Designing a minibinder for a piroplasm 20 kDa chaperonin

The target is the 20 kDa chloroplastic chaperonin from Piroplasmida, possibly a single domain of it. The binder is a helical protein of 94 residues.

Target sequence: MTVAKKFIPLFDRVLVSKIKPELKTKSGILLPDSTNMSSRMAKVVAVGAGRITPNGDKVPPTLKVGDTVVIPDYGGMDLKFDGEVFTTYREEDIIGICN

Starting binder: SEIDEIYEQMLRRFDRAYRRLEEPDERLRRKFREMMRLVREQGASLSEIINFMLTLIELVAEGRPEYAMQELEELIQQIEDPELRRKLLEILNR

Backbone model:
Amino acid sequence: MTVAKKFIPLFDRVLVSKIKPELKTKSGILLPDSTNMSSRMAKVVAVGAGRITPNGDKVPPTLKVGDTVVIPDYGGMDLKFDGEVFTTYREEDIIGICN
Amino acid sequence: SEIDEIYEQMLRRFDRAYRRLEEPDERLRRKFREMMRLVREQGASLSEIINFMLTLIELVAEGRPEYAMQELEELIQQIEDPELRRKLLEILNR
């Protein structure tokens, strides 16, 4: 993954690549994006070393490169590298792991 | 350039976040913009620049001054260039 060479997320930040959603189900039913779990799925391409607590302790990350995750409807910041768009989130804002 | 595009995107997001505040502090806005400019000009890596700017945007947009301030201080301590680190600390403490 060459993107991890360009951006190393710090703290509990993660960098993801959004998975393109299908606009319809296998049956052809059109679903709204907010209810389609595949439309909010992304692949983890980089992870930070972990969150710093108010006491100064480090909490190691739960996510790993290669995990498939569910991202929230809002938030995150898009970063464009070599014509491709990636999005950074805080790990705590990731809804879940979906492998 | 790629870094110029990212920098301009983040600067616009920072400025938009400040315009949405109920009680914007123009001195704080100028302070953070000065810090972003220095990191863009004197930062050692794209990662250093991006992580720094994200932390400043989160301070404004998320209303998390206690957590983001701790992270900002840690980021400044991790800056490789000691002169940049010194300048950022001076601005932060102004």
């Amino acid at each position: 993954m060459t993107v991890a060479k360009k951006f190393i997320p710090l703290f509990d930040r993660v960098l993801v690549s959004k998975i393109k959603p299908e606009l319809k189900t296998k049956s052809g039913i059109l679903l709204p994006d907010s209810t389609n779990m595949s439309s909010r799925m992304a692949k983890v391409v980089a992870v930070g070393a972990g969150r710093i607590t108010p006491n100064g302790d480090k909490v190691p990350p739960t996510l790993k490169v290669g995990d498939t995750v569910v991202i929230p409807d809002y938030g995150g910041m898009d970063l464009k590298f070599d014509g491709e768009v990636f999005t950074t989130y805080r790990e705590e804002d990731i809804i879940g792991i979906c492998n | 350039s790629e870094i110029d595009e990212i920098y301009e995107q983040m600067l616009r997001r920072f400025d938009r976040a400040y315009r949405r505040l109920e009680e914007p502090d123009e001195r704080l806005r100028r302070k953070f913009r000065e810090m972003m400019r220095l990191v863009r000009e004197q930062g050692a890596s794209l990662s250093e620049i991006i992580n720094f700017m994200l932390t400043l945007i989160e301070l404004v947009a998320e209303g998390r001054p206690e957590y983001a301030m701790q992270e900002l201080e840690e980021l400044i301590q991790q800056i490789e260039d000691p002169e940049l680190r010194r300048k950022l600390l001076e601005i932060l403490n102004r």

The site takes in the target's stretch from K6 to R13, the region around I52, the segment from G76 to D82, and T88, R90 and E92. The binder faces it with helices 1, 3 and 4. All structures and outcomes here are computed, and none is measured. Each trial is compared with the parent, the best design so far.

Q: How would Q70F change the interaction with the target?

A: It is predicted to strengthen it. In helix 4, the binder's Q70 hydrogen-bonds to the backbone of target T53. Phenylalanine gives up that bond and rests against target I52 and T53, while binder E74 loses touch with I52. Covering a nonpolar side chain with a ring probably pays more than the polar contact does. Q70F is carried forward.

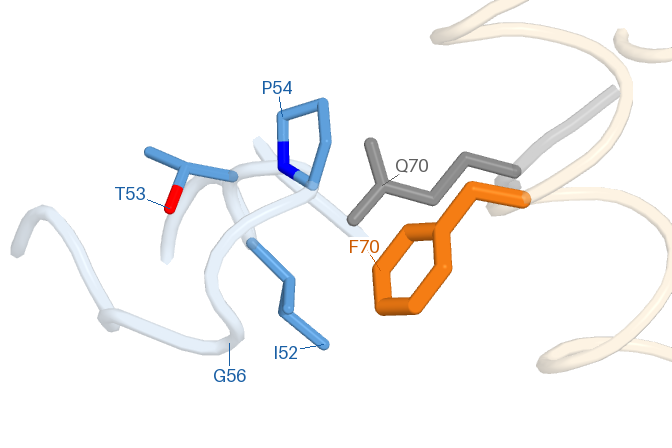
Q70F beside target I52, T53, P54 and G56, with the old side chain in gray, the new one in orange and target residues in blue. Throughout, dashed lines are the polar contacts of just the one model drawn; only those that persist from model to model count as bonds in the text.

Q: Does the A68R+L75I variant bind better or worse than the parent?

A: Better; predicted binding improves. Both positions lie in helix 4. A68 has no lasting target contact, whereas arginine forms a salt bridge with target E92, despite lying near the like-charged target R90. I75 keeps leucine's contact with target F11 and adds L10, and binder N51 gains a backbone hydrogen bond with target R13. Charge pairing or closer packing could be responsible, and the trial cannot separate them. Both mutations join Q70F in the parent.

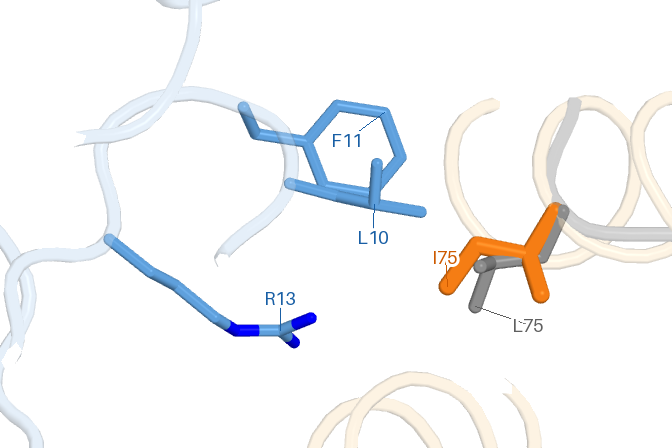
L75I with target L10, F11 and R13.

Q: Would E58G likely compromise the binder's hold on the target?

A: Yes, the predicted hold is far weaker. From helix 3, E58 forms salt bridges with target R13 and R90, and glycine reaches neither. The arginines lose a neutralizing partner, and glycine may also loosen the helix. The parent stays.

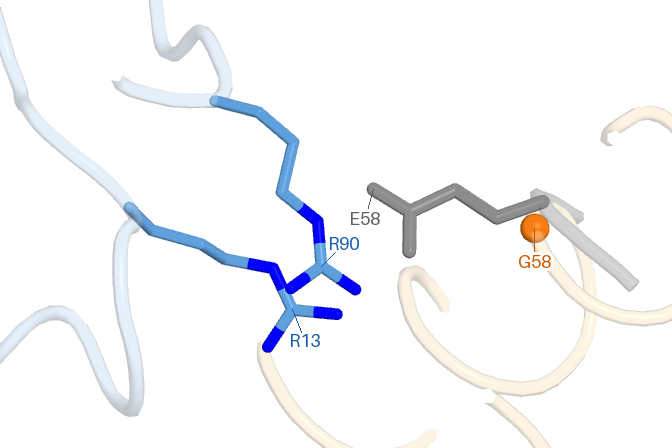
E58G with target R13 and R90.

Q: What would Y67E do to the interaction?

A: It is predicted to change little. Y67, in helix 4, has no consistent target contact in the parent. Glutamate finds a salt bridge with target R51, but binder R68's bridge to target E92 and binder N51's backbone bond with target R13 disappear. These changes may cancel, or each may be worth little. The mutation is not kept.

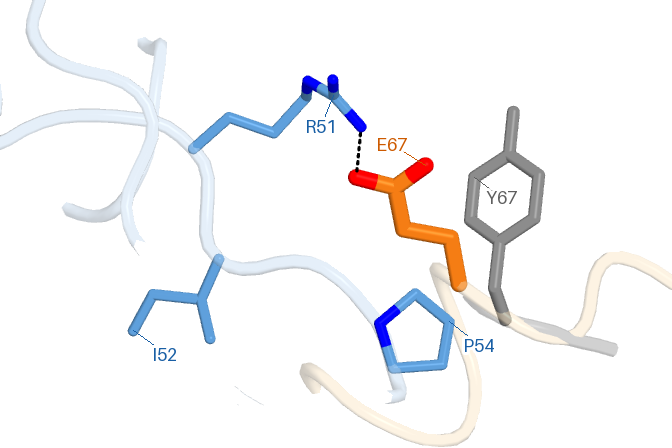
Y67E with target R51, I52 and P54.

Q: If I order the I50T variant, should I expect better or worse binding?

A: Worse; predicted binding drops. I50, in helix 3, nestles against target F7, L79 and F81. Threonine still meets F7 and L79 but misses F81. A smaller side chain with a hydroxyl probably suits this oily patch poorly, and isoleucine stays.

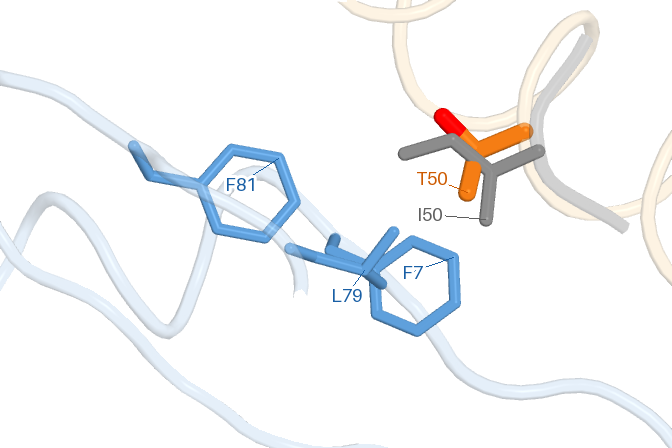
I50T with target F7, L79 and F81.

Q: Is S47N likely to compromise the hold?

A: Yes, the modelled hold weakens. Serine and asparagine at this helix 3 position both hydrogen-bond to the backbone of target I8, but the neighboring binder L46 loses contact with target F81. The larger side chain may nudge the helix away, though the contacts only hint at that. Serine is retained.

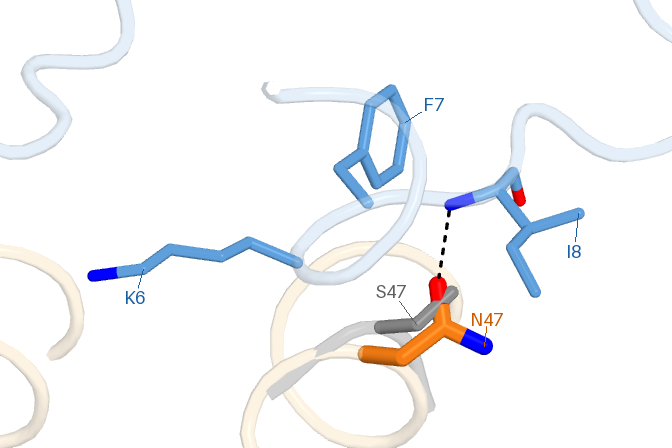
S47N with target K6, F7 and I8.

Q: How would I50T+Y67E change the interaction?

A: It is predicted to weaken it. Binder T50 again touches target F7 and L79 without F81, and this time binder E67 makes no stable target contact. Given the single mutations, I50T is the likely cause, and Y67E does not make up for it. Neither is kept.

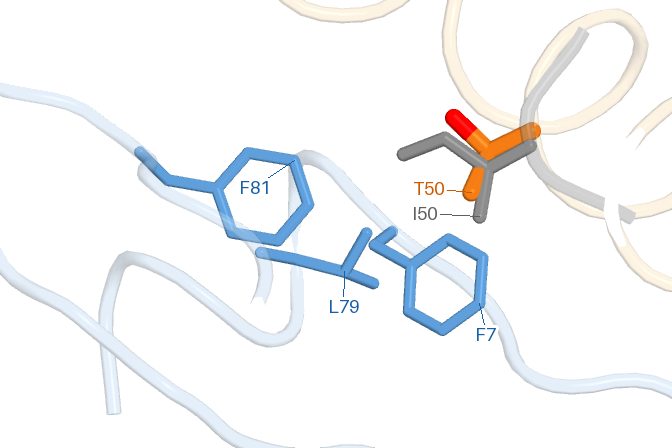
I50T with target F7, L79 and F81.

Q: Does the L56A variant bind better or worse than the parent?

A: Worse, by prediction. Neither leucine nor alanine at this helix 3 position stays in contact with the target, so direct contacts offer no explanation. Binder I75 does lose target L10, and binder N51 its backbone bond with target R13. Leucine may support the binder's own fold, and it remains in place.

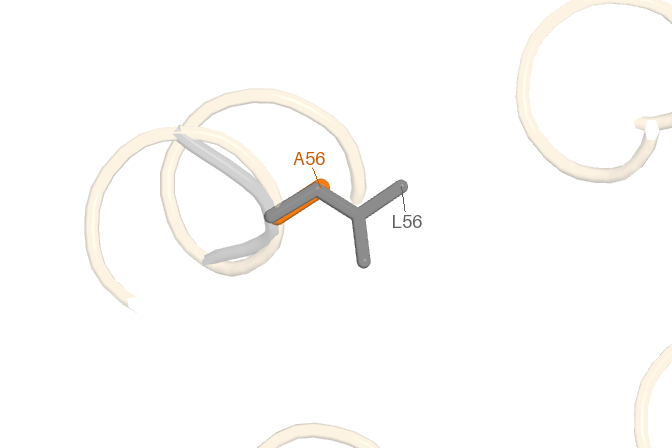
L56A, with no target residue close enough to be drawn.

Q: Would R68K+E71K likely compromise the hold?

A: Yes, and the predicted loss is large. In helix 4, R68 pairs with target E92, while E71 lies against target F11 and pairs with target R90, despite the nearby acidic target D12. Neither lysine settles on the target. Reversing the charge beside R90 is a plausible cause, especially as the E92 bridge also vanishes with Y67E at little cost, but neither mutation is tested alone. The parent is unchanged.

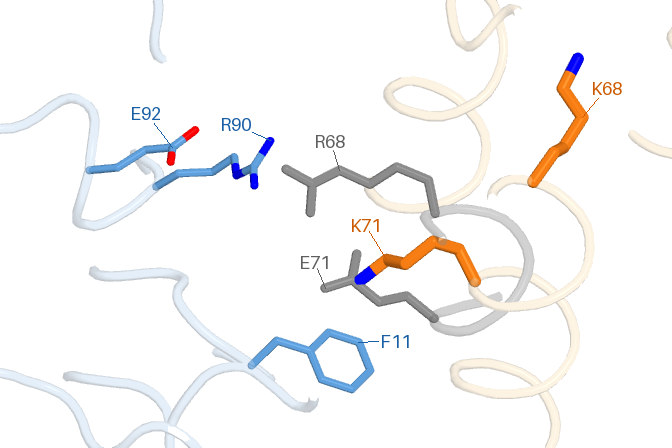
R68K+E71K with target F11, R90 and E92.

Q: How would N51D change the interaction?

A: It is predicted to weaken it greatly, and the variant has no reliable bound arrangement. N51, in helix 3, touches target F7 and L10, hydrogen-bonds to the backbone of target I8 and L10, and also bonds with target R13. Aspartate has nearly the same shape, but its side chain cannot donate hydrogen bonds. That loss, along with a charge in a tight space, probably explains the result. Asparagine stays.

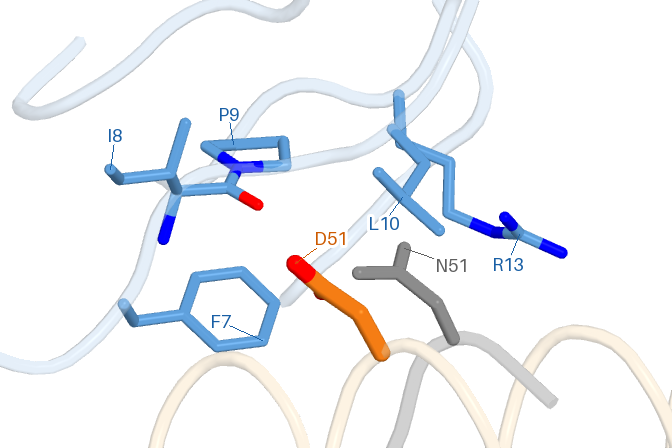
N51D with target F7, I8, P9, L10 and R13.

Q: Should I expect better or worse binding from the binder mutation R13I?

A: Worse; computed binding falls. The binder's own R13, in helix 1, lies along target M77 and hydrogen-bonds to the backbone of target G76. Isoleucine keeps only the M77 contact. Binder M10 and I57 also come to touch M77, but this apparently does not replace the polar bond. The mutation is dropped.

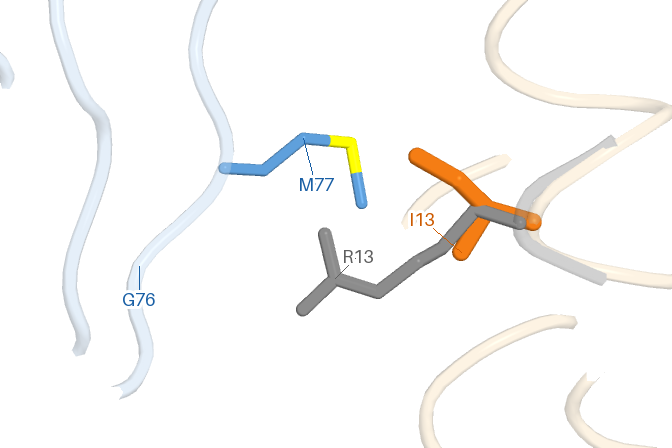
Binder R13I with target G76 and M77.

Q: Would R13Y+R68N likely compromise the binder's hold?

A: Yes, the hold is expected to loosen. Binder Y13 rests on target M77 without bonding to G76, and binder N68 lacks arginine's salt bridge with target E92. The lost backbone bond echoes R13I, although either mutation could contribute here. The parent keeps both arginines.

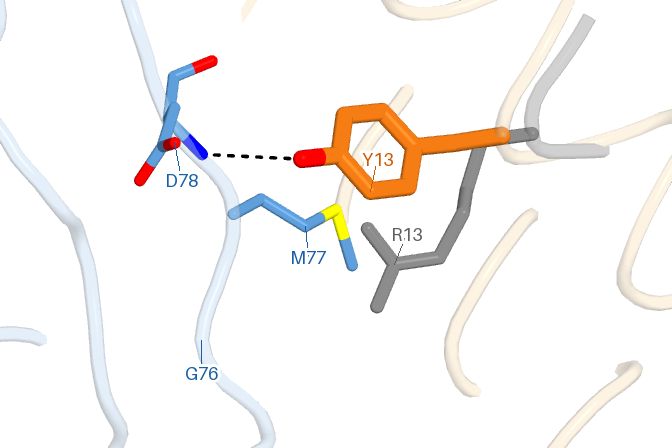
Binder R13Y with target G76, M77 and D78.

Q: What would Q9V do to the interaction?

A: It would likely leave predicted binding about the same. Q9, in helix 1, hydrogen-bonds to the backbone of target D78, while valine makes no lasting contact. The bond seems dispensable, perhaps because water can substitute for it. With no gain, Q9 stays.

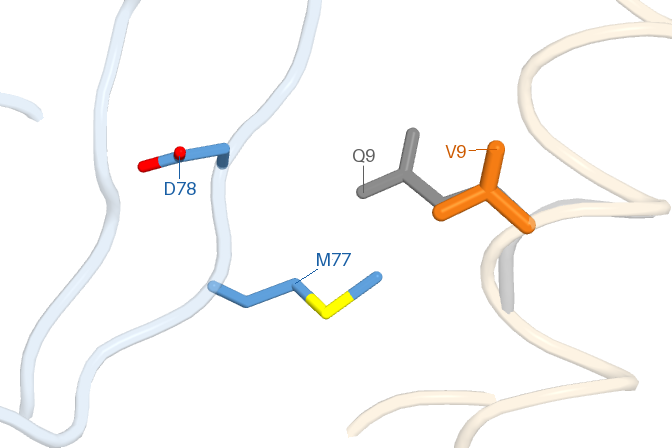
Q9V with target M77 and D78.

Q: Does the T55V variant bind better or worse than the parent?

A: Worse; modelled binding declines. The hydroxyl of T55, in helix 3, hydrogen-bonds to target R13. Valine has a methyl in its place and only grazes target F11 and R13. Binder N51 loses its bonds with that arginine too, suggesting that the hydroxyl helps organize a polar network. Threonine is kept.

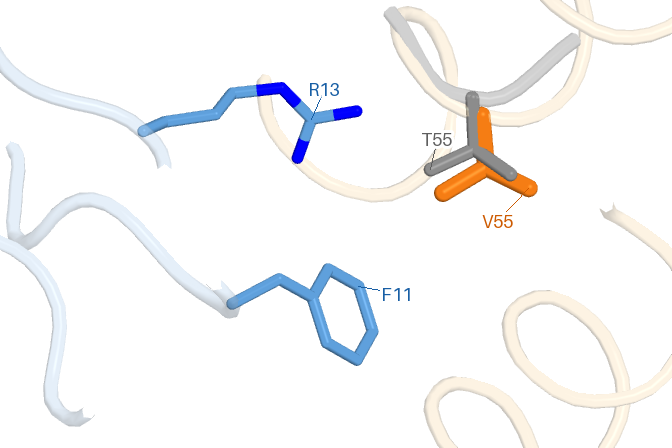
T55V with target F11 and R13.

Q: Is I50Y+L54Y likely to compromise the hold?

A: Yes, the predicted hold weakens sharply. Both sit in helix 3. Y50 keeps target F7 and L79, loses F81, and reaches M77 and T88 with packing and hydrogen bonds. Y54 keeps leucine's contacts with target R13, M77 and T88 and adds a bond to the T88 backbone. Meanwhile binder N51 loses its bond to the target L10 backbone, and binder I6 shifts from target F81 to L79. The rings probably crowd the interface despite their new bonds, though neither can be blamed alone. Neither is adopted.

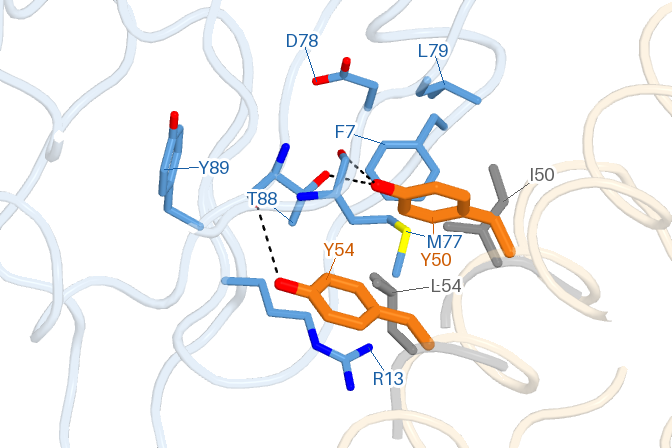
I50Y+L54Y with target F7, R13, M77, D78, L79, T88 and Y89.

Q: How would R64D change the interaction?

A: It is predicted to make little difference. This binder loop position pairs with target E92 in the starting design, but neither the parent's arginine nor aspartate holds a target contact. Binder R68 loses its E92 bridge, while binder Y67 gains contact with target R51 and a bond to the target I52 backbone, which may compensate. The parent stands.

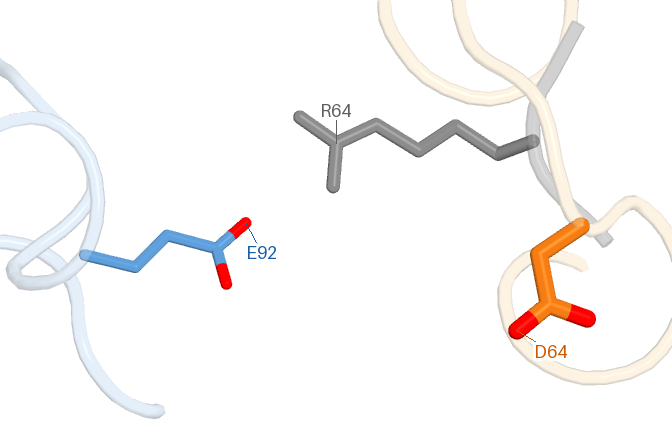
R64D with target E92.

The best design overall carries A68R+Q70F+L75I. Its predicted binding is far better than the starting design's, and its interface is modelled with confidence.

Final binder: SEIDEIYEQMLRRFDRAYRRLEEPDERLRRKFREMMRLVREQGASLSEIINFMLTLIELVAEGRPEYRMFELEEIIQQIEDPELRRKLLEILNR

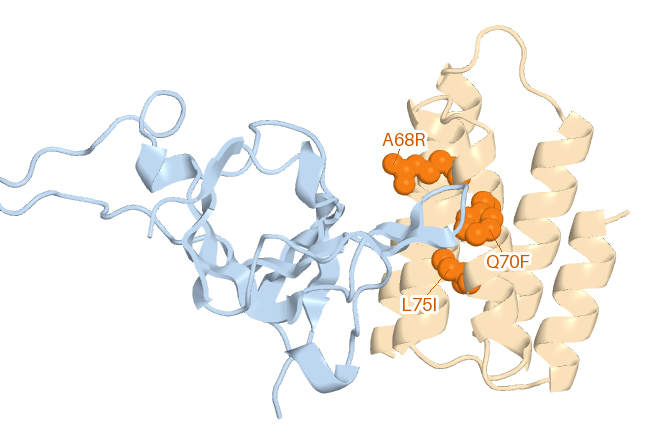
The final complex, with the target pale blue, the binder pale orange and side chains that differ from the start as orange spheres.

Q: What does this target want from a binder?

A: The predictions favor an interface centered on helix 3. They favor an amide at binder position 51 for the target's I8 and L10 backbone, a hydroxyl at 55 for target R13, and an acid at 58 for target R13 and R90. Around these, they prefer a small polar residue at 47 and aliphatic side chains at 50 and 54, with position 50 reaching target F81. Leucine at 56 seems to help indirectly.

On the flanks, they favor arginine at binder position 13 for the target G76 backbone and phenylalanine at 70 against target I52. Support for binder R68, E71 and I75 comes only from paired mutations. Binder positions 9, 64 and 67 tolerate the changes tried.

The predictions argue most strongly against aspartate at binder position 51, glycine at 58, paired tyrosines at 50 and 54, and paired lysines at 68 and 71. They reward side chains that fit the existing polar network and nonpolar patches, and new contacts alone do not ensure better predicted binding.